Side-chain replacements in a nanobody against a HEPN domain protein

The target is a HEPN domain-containing protein from Pasteurellaceae.

Target sequence, possibly a single domain: MRKLKTKVSKKRPSLFEEERLPDWEQLVKAIKQTEFYLSFAKDYIHNGHLKGATDALKSIKRATTAGLKITGVK

Starting nanobody, numbered sequentially along the chain: QVQLVESGGGLVQVGGSLRLSCVVSGSSVNLDFIGWYRQAPGKRREMVADIFGGSSIYYAGSVKGRFTISRDNAKKTSYLQMNNVKPEDTGVYYCRLLHDDIYWGQGTQVTVSS

The predicted pose of the binder on its target:
Amino acid sequence: MRKLKTKVSKKRPSLFEEERLPDWEQLVKAIKQTEFYLSFAKDYIHNGHLKGATDALKSIKRATTAGLKITGVK
Amino acid sequence: QVQLVESGGGLVQVGGSLRLSCVVSGSSVNLDFIGWYRQAPGKRREMVADIFGGSSIYYAGSVKGRFTISRDNAKKTSYLQMNNVKPEDTGVYYCRLLHDDIYWGQGTQVTVSS
Repeated sequence: MRKLKTKVSKKRPSLFEEERLPDWEQLVKAIKQTEFYLSFAKDYIHNGHLKGATDALKSIKRATTAGLKITGVK
Repeated sequence: QVQLVESGGGLVQVGGSLRLSCVVSGSSVNLDFIGWYRQAPGKRREMVADIFGGSSIYYAGSVKGRFTISRDNAKKTSYLQMNNVKPEDTGVYYCRLLHDDIYWGQGTQVTVSS
């Protein structure tokens, strides 16, 4: 049985298929989470909620740390 | 597929009350990061009330003491209780959920009449 769909196709598949797909997805997830928590932090600062902004910043720290560990990039 | 549907908007007199609902559908969703935003014509969408991490609740200063956000996890529904409404509360109210992405509802109009 041949593995035709891995080689090529019209969709350049696979920079991601040739790399470990879970690591790429986890990096994308970490970046998205950082964006989301940053938007919360901005809203909380605008509304004077120091604790909320701090919690959002802590969530950013957690997301970025997890993303860097999973990809092995420092 | 996550979807959010707001309801309960309408016309309400100054000083009156209104309760908005946001029903969330989709597998494996939780409402730990759900909030309410509003947009008046010609203005930016602004935060009204937010639940952060399931237990912390934050309000815009203009609504604190008058509005209450809550959620019912079993019904996958968030509520915004609006009491003692003022003309400046007029606008389209949206719910927002952070789950694996940010999801917005379509909005429900609230009009406060004098």

Every structure and binding outcome here comes from computation rather than experiment.

The first design changes binder Phe33 to Leu in CDR1 and Tyr59 to Glu in CDR2. Phe33 rests against target Tyr37, and the backbone of Tyr59 hydrogen-bonds to target His49. Predicted binding is reduced, so the starting nanobody remains the parent sequence. The variant has no reliable modelled pose, and the effects of the two replacements cannot be separated here.

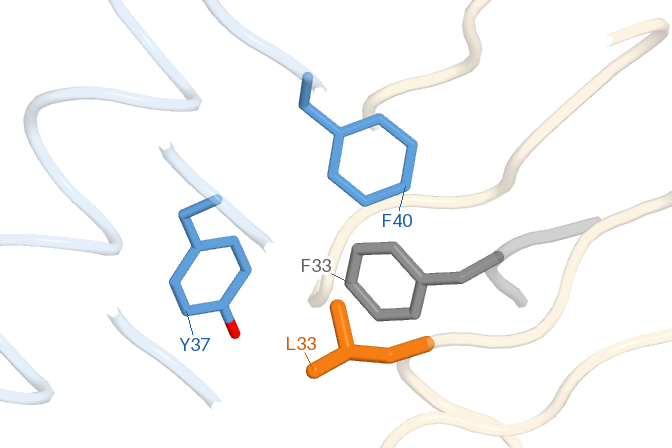
Binder Phe33 to Leu, with the old side chain gray, the new one orange, and target Tyr37 and Phe40 blue. In every panel, a dashed line is a polar contact in that particular model; the text goes by what most predictions agree on, which may be fewer bonds.

In CDR3, Asp100 to Tyr replaces a binder residue that only grazes target Phe36. Computed binding goes down. The new complex is too uncertain to interpret, though a bulky ring may be hard to fit at this point in the loop.

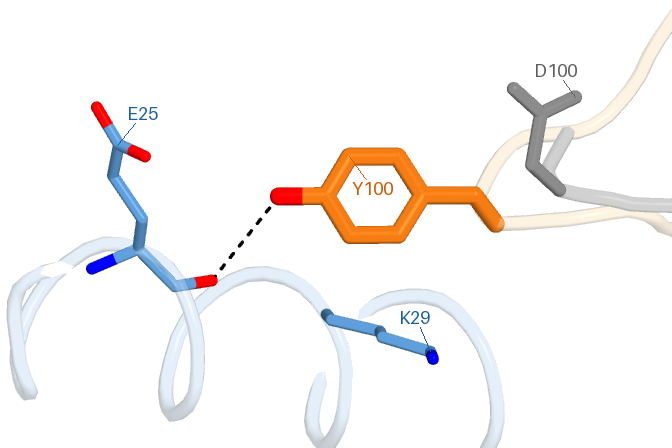
Asp100 to Tyr, with target Glu25 and Lys29.

Binder Asp101 forms a salt bridge with target Lys32, and the next design changes Asp101 to Trp. This is predicted to be strongly deleterious. No dependable pose emerges. Tryptophan cannot pair with the lysine's charge as an acid does, and its bulk may add to the cost.

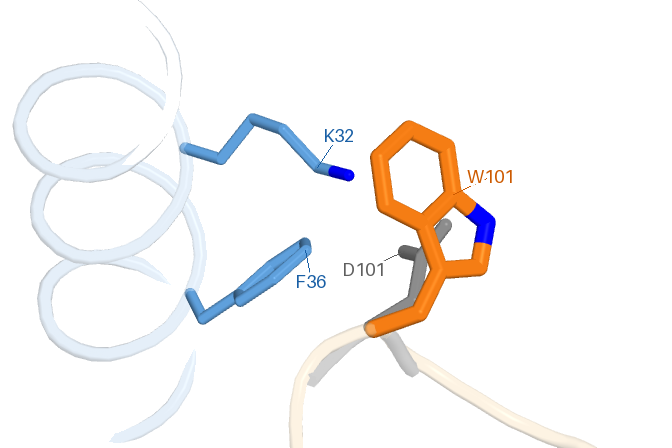
Asp101 to Trp, laid onto the parent pose, with target Lys32 and Phe36.

Phe33 to Leu now comes alone, again altering the binder residue that lies against target Tyr37. It is predicted to diminish binding even with Tyr59 intact. The binder's placement is uncertain, but a flat ring plausibly suits the target tyrosine better than a branched aliphatic chain.

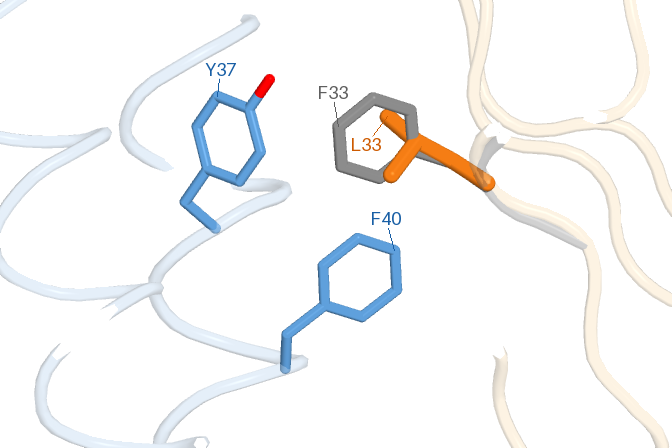
Phe33 to Leu, laid onto the parent pose, with target Tyr37 and Phe40.

Ile102 to Met changes a CDR3 residue that sits against target Phe36. Predicted binding is improved, and Met102 enters the parent sequence. Methionine keeps the same contact, and its longer, flexible chain may settle more closely over the ring.

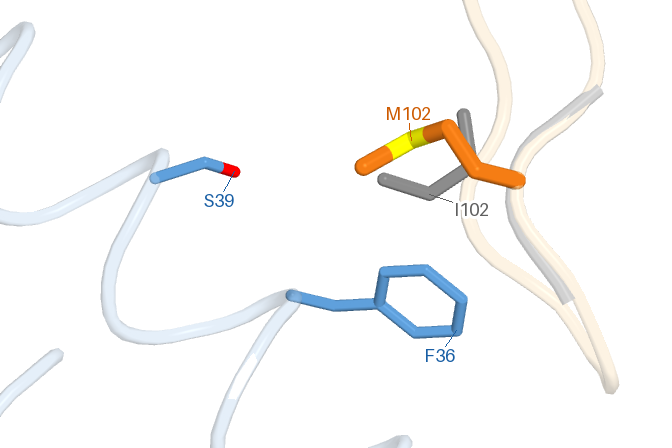
Ile102 to Met, with target Phe36 and Ser39.

The next design pairs Ser56 to Asn with Asp100 to Gly. Ser56, in CDR2, brushes target Lys51 and Asp55, while Asp100 has no consistent partner in this parent. Computed binding goes up, and both replacements are carried forward. Asn56 hydrogen-bonds to target Lys51, and the Gly100 backbone to target Gln33. Asparagine's extra reach or glycine's backbone freedom could be responsible, and neither is isolated.

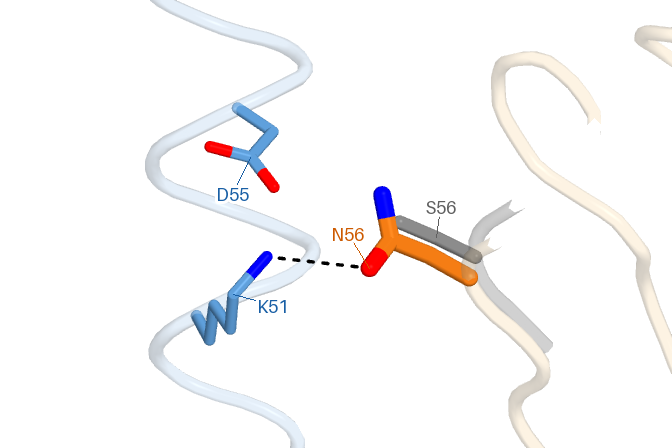
Ser56 to Asn, with target Lys51 and Asp55.

Asp32 to Asn, Gly100 to Asp and Asp101 to Glu come together. Binder Asp32 has no stable contact, Gly100 bonds to target Gln33, and Asp101 now only skims target Lys32 and Phe36. The set is predicted to be deleterious and is dropped. Asn32 stays uninvolved, Glu101 forms a salt bridge with target Lys32, and Asp100 hardly reaches target Gln33. The lost backbone hydrogen bond is a possible cause.

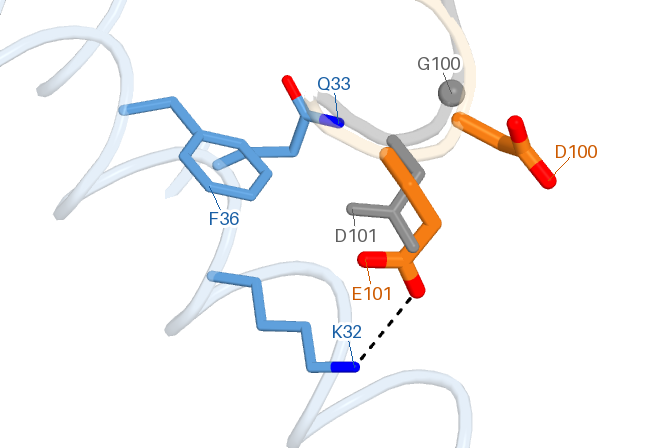
Asp101 to Glu and Gly100 to Asp, with target Lys32, Gln33 and Phe36.

Within CDR2, a design combines Phe52 to Thr, Asn56 to Tyr and Tyr59 to Val. Phe52 nestles among target Tyr37, Phe40, Tyr44, Asp55 and Ala56, while Asn56 bonds to target Lys51 and the Tyr59 backbone to target His49. Predicted affinity is much lower. There is no trustworthy pose to inspect. Threonine probably cannot fill the space left by the ring, although the other replacements may contribute.

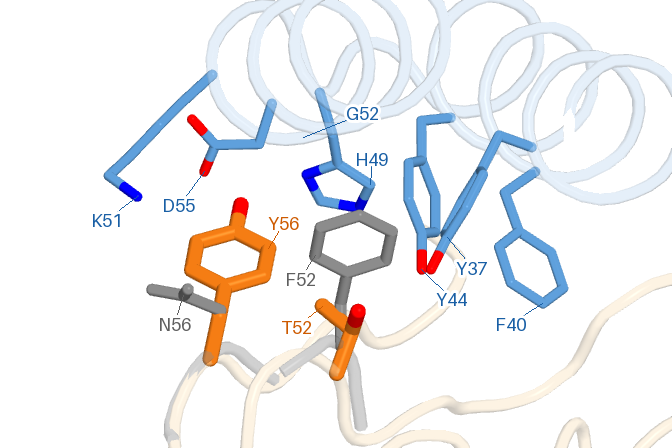
Phe52 to Thr and Asn56 to Tyr, laid onto the parent pose, with target residues including Tyr37, Phe40, Tyr44 and Lys51.

Ser28 to Gly is combined with Asp101 to Glu. Binder Ser28 makes no lasting contact, and Asp101 lightly touches target Lys32 and Phe36. Predicted binding is essentially unchanged, and the parent sequence stands. Gly28 also lacks a partner, while Glu101 gains a salt bridge to target Lys32 with no evident net benefit.

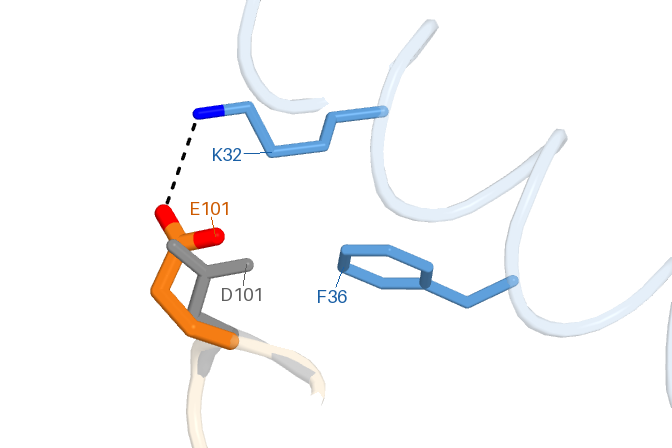
Asp101 to Glu in the paired design, with target Lys32 and Phe36.

Taken alone, Asp101 to Glu lengthens the acid that skims target Lys32 and Phe36. The replacement is predicted to be neutral and is not kept. The salt bridge forms again, but the cost of desolvating and ordering two flexible charged chains may cancel its value. This suggests that the earlier loss with Asn32, Asp100 and Glu101 comes from one or both of the first two.

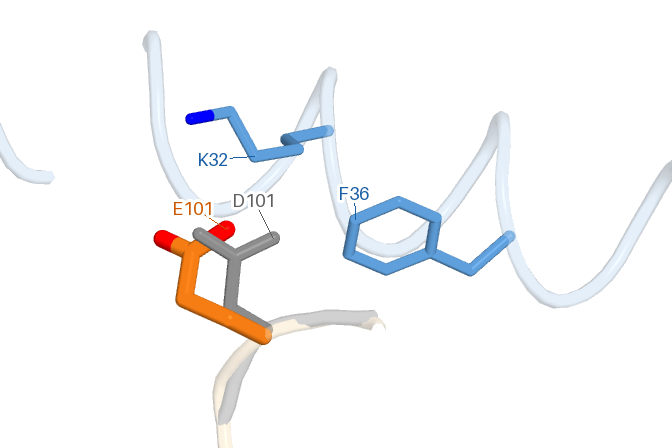
Asp101 to Glu alone, with target Lys32 and Phe36.

Arg96 to Leu alters a CDR3 residue that lies against target Phe40. Computed binding goes down sharply. The nanobody adopts a different pose, in which Leu96 only grazes target Tyr44. Arginine's long chain and flat, charged tip suit aromatic rings and may help hold the original orientation.

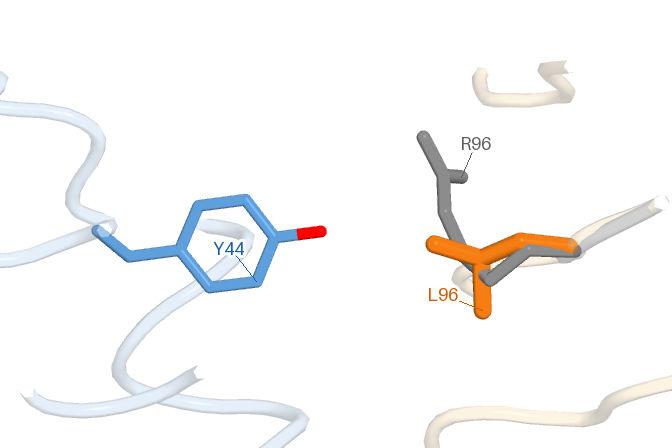
Arg96 to Leu, with the parent binder laid onto the variant's pose beside target Tyr44.

Gly100 to Lys and Met102 to Gly follow. In the parent sequence, Gly100 bonds to target Gln33, and Met102 now covers both target Phe36 and Phe40. The pair is predicted to diminish binding greatly, and the binder cannot be placed reliably. Removing methionine probably leaves those rings less covered, and lysine may also restrict the loop's shape.

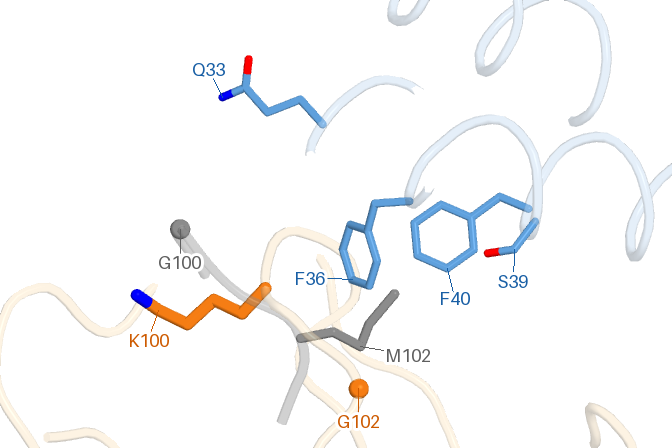
Met102 to Gly and Gly100 to Lys, with target Gln33, Phe36, Ser39 and Phe40.

Another CDR3 design makes Gly100 to Asp and Asp101 to Ser, at the backbone bond to target Gln33 and the light contacts with target Lys32 and Phe36. Predicted affinity is lower. Asp100 merely brushes target Gln33, and Ser101 does the same with target Phe36. Both designs that restore Asp100 lose the hydrogen bond, which points toward a preference for glycine without isolating it.

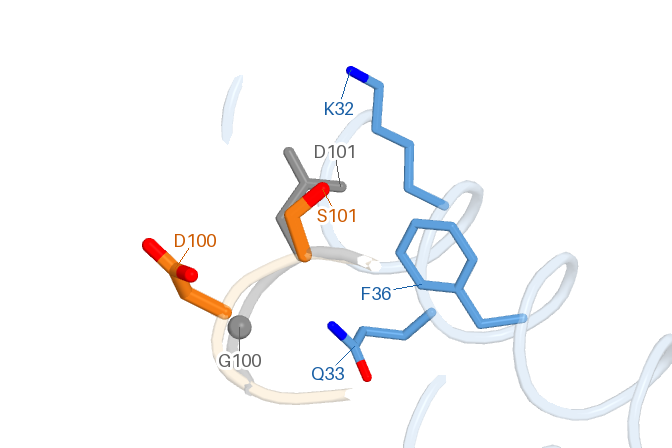
Gly100 to Asp and Asp101 to Ser, with target Lys32, Gln33 and Phe36.

Tyr58 to Pro, Arg96 to Phe and Gly100 to Pro are made together. Binder Tyr58 lies across target Tyr44, His49 and Gly52, Arg96 meets target Phe40, and Gly100 bonds to target Gln33. Predicted binding is greatly reduced. With no credible pose, the cause is unresolved, though proline constrains the backbone and lacks an amide hydrogen, so either loop could be distorted.

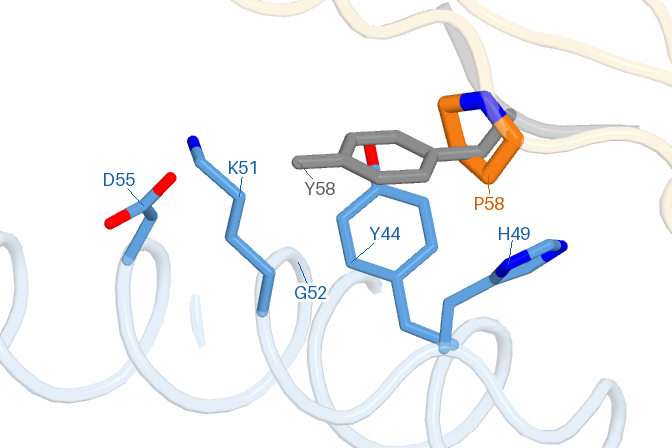
Tyr58 to Pro, laid onto the parent pose, with target residues including Tyr44, His49 and Gly52.

Tyr58 to Asn changes only the CDR2 residue that spans target Tyr44, His49 and Gly52. It is predicted to be highly deleterious. The modelled complex is uncertain, but a small polar amide is unlikely to replace the broad packing surface of tyrosine.

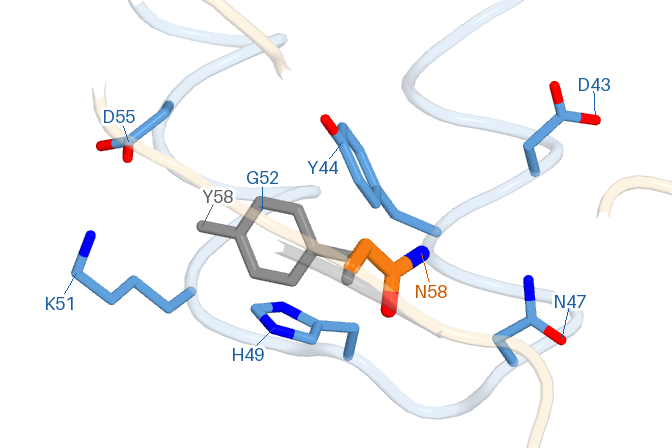
Tyr58 to Asn, with target residues including Tyr44, His49, Gly52 and Asp55.

The next replacements are Phe33 to His, Arg96 to Glu and Leu98 to Val. Phe33 contacts target Tyr37, Arg96 contacts target Phe40, and Leu98 fits among target Phe36, Tyr37 and Phe40. Computed binding goes down steeply, and no pose is well defined. Charge reversal at position 96 and shorter reach at position 98 are plausible causes, but no single replacement can be blamed.

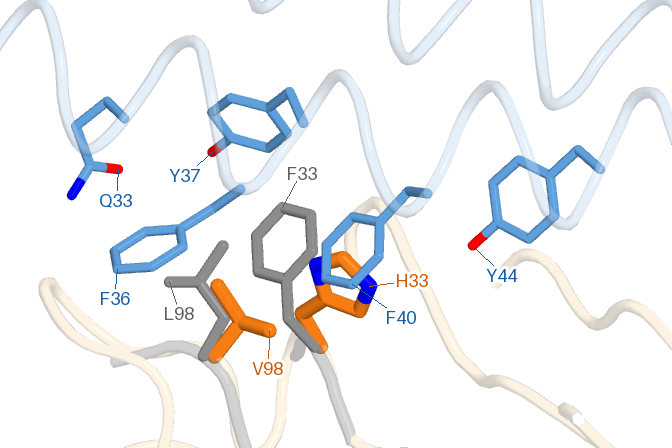
Leu98 to Val and Phe33 to His, laid onto the parent pose, with target residues including Phe36, Tyr37 and Phe40.

Phe33 to His also appears with Ser28 to Gly and Gly53 to Asn. Of these binder residues, only Phe33 has a steady partner, target Tyr37. The combination is predicted to boost binding and becomes the parent sequence. His33 still rests on that tyrosine and adds a hydrogen bond to it. Gly28 and Asn53 make no consistent contact, and Asn56 loses its bond to target Lys51. Histidine may help by offering a polar ring, which leucine lacks, although indirect effects of the other two replacements remain possible.

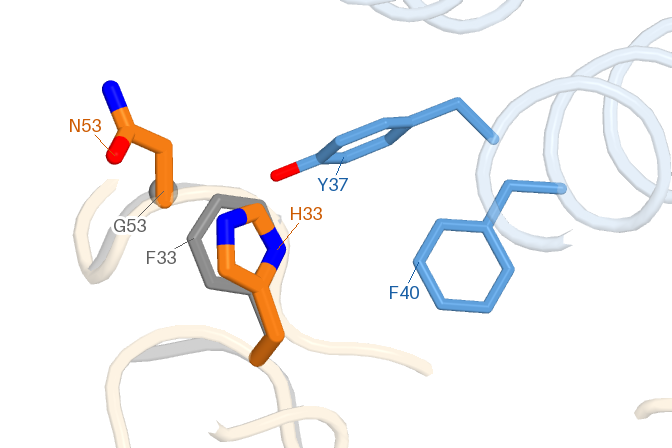
Phe33 to His and Gly53 to Asn, with target Tyr37 and Phe40.

This design is the best overall, carrying Gly28, His33, Asn53, Asn56, Gly100 and Met102. Its predicted affinity is much higher than that of the starting nanobody, and its interface is modelled with moderate confidence.

Final sequence: QVQLVESGGGLVQVGGSLRLSCVVSGSGVNLDHIGWYRQAPGKRREMVADIFNGSNIYYAGSVKGRFTISRDNAKKTSYLQMNNVKPEDTGVYYCRLLHGDMYWGQGTQVTVSS

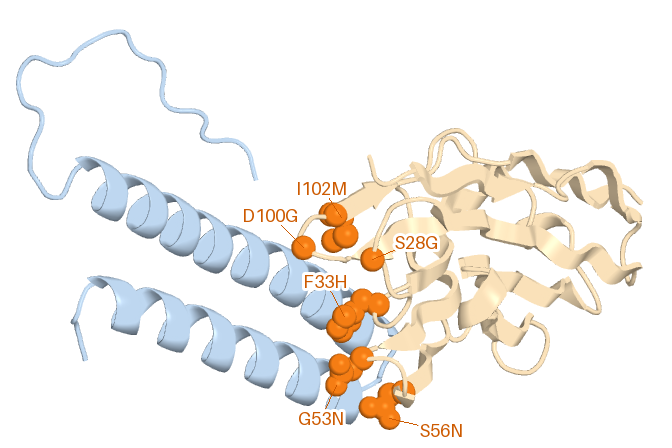
The final complex, with the target pale blue, the binder pale orange, and side chains that differ from the start as orange spheres.

The predictions favor a binder that covers the target's helical aromatic face of Phe36, Tyr37, Phe40 and Tyr44. In CDR2, that means large rings at Phe52 and Tyr58. In CDR3, it means the long Arg96 side chain with hydrophobic Leu98 and Met102. Single replacements support Tyr58, Arg96 and Met102, while the case for Phe52 and Leu98 rests on contacts and combined changes. Binder position 33 appears to prefer a ring against target Tyr37, with histidine also able to hydrogen-bond.

Around this core, the favored design uses Gly100 for a backbone bond to target Gln33 and an acid at position 101 near target Lys32, where Asp and Glu fare alike. The Tyr59 backbone bonds to target His49. Binder Asp50 hydrogen-bonds to target Tyr44, and framework Met47 lies against target Asp43, Tyr44 and Asn47, though neither binder residue is varied.

The predictions disfavor bulky aromatics at binder positions 100 and 101, leucine at 33 or 96, and small side chains in place of those covering the target's rings. An added salt bridge is not by itself enough to improve computed binding.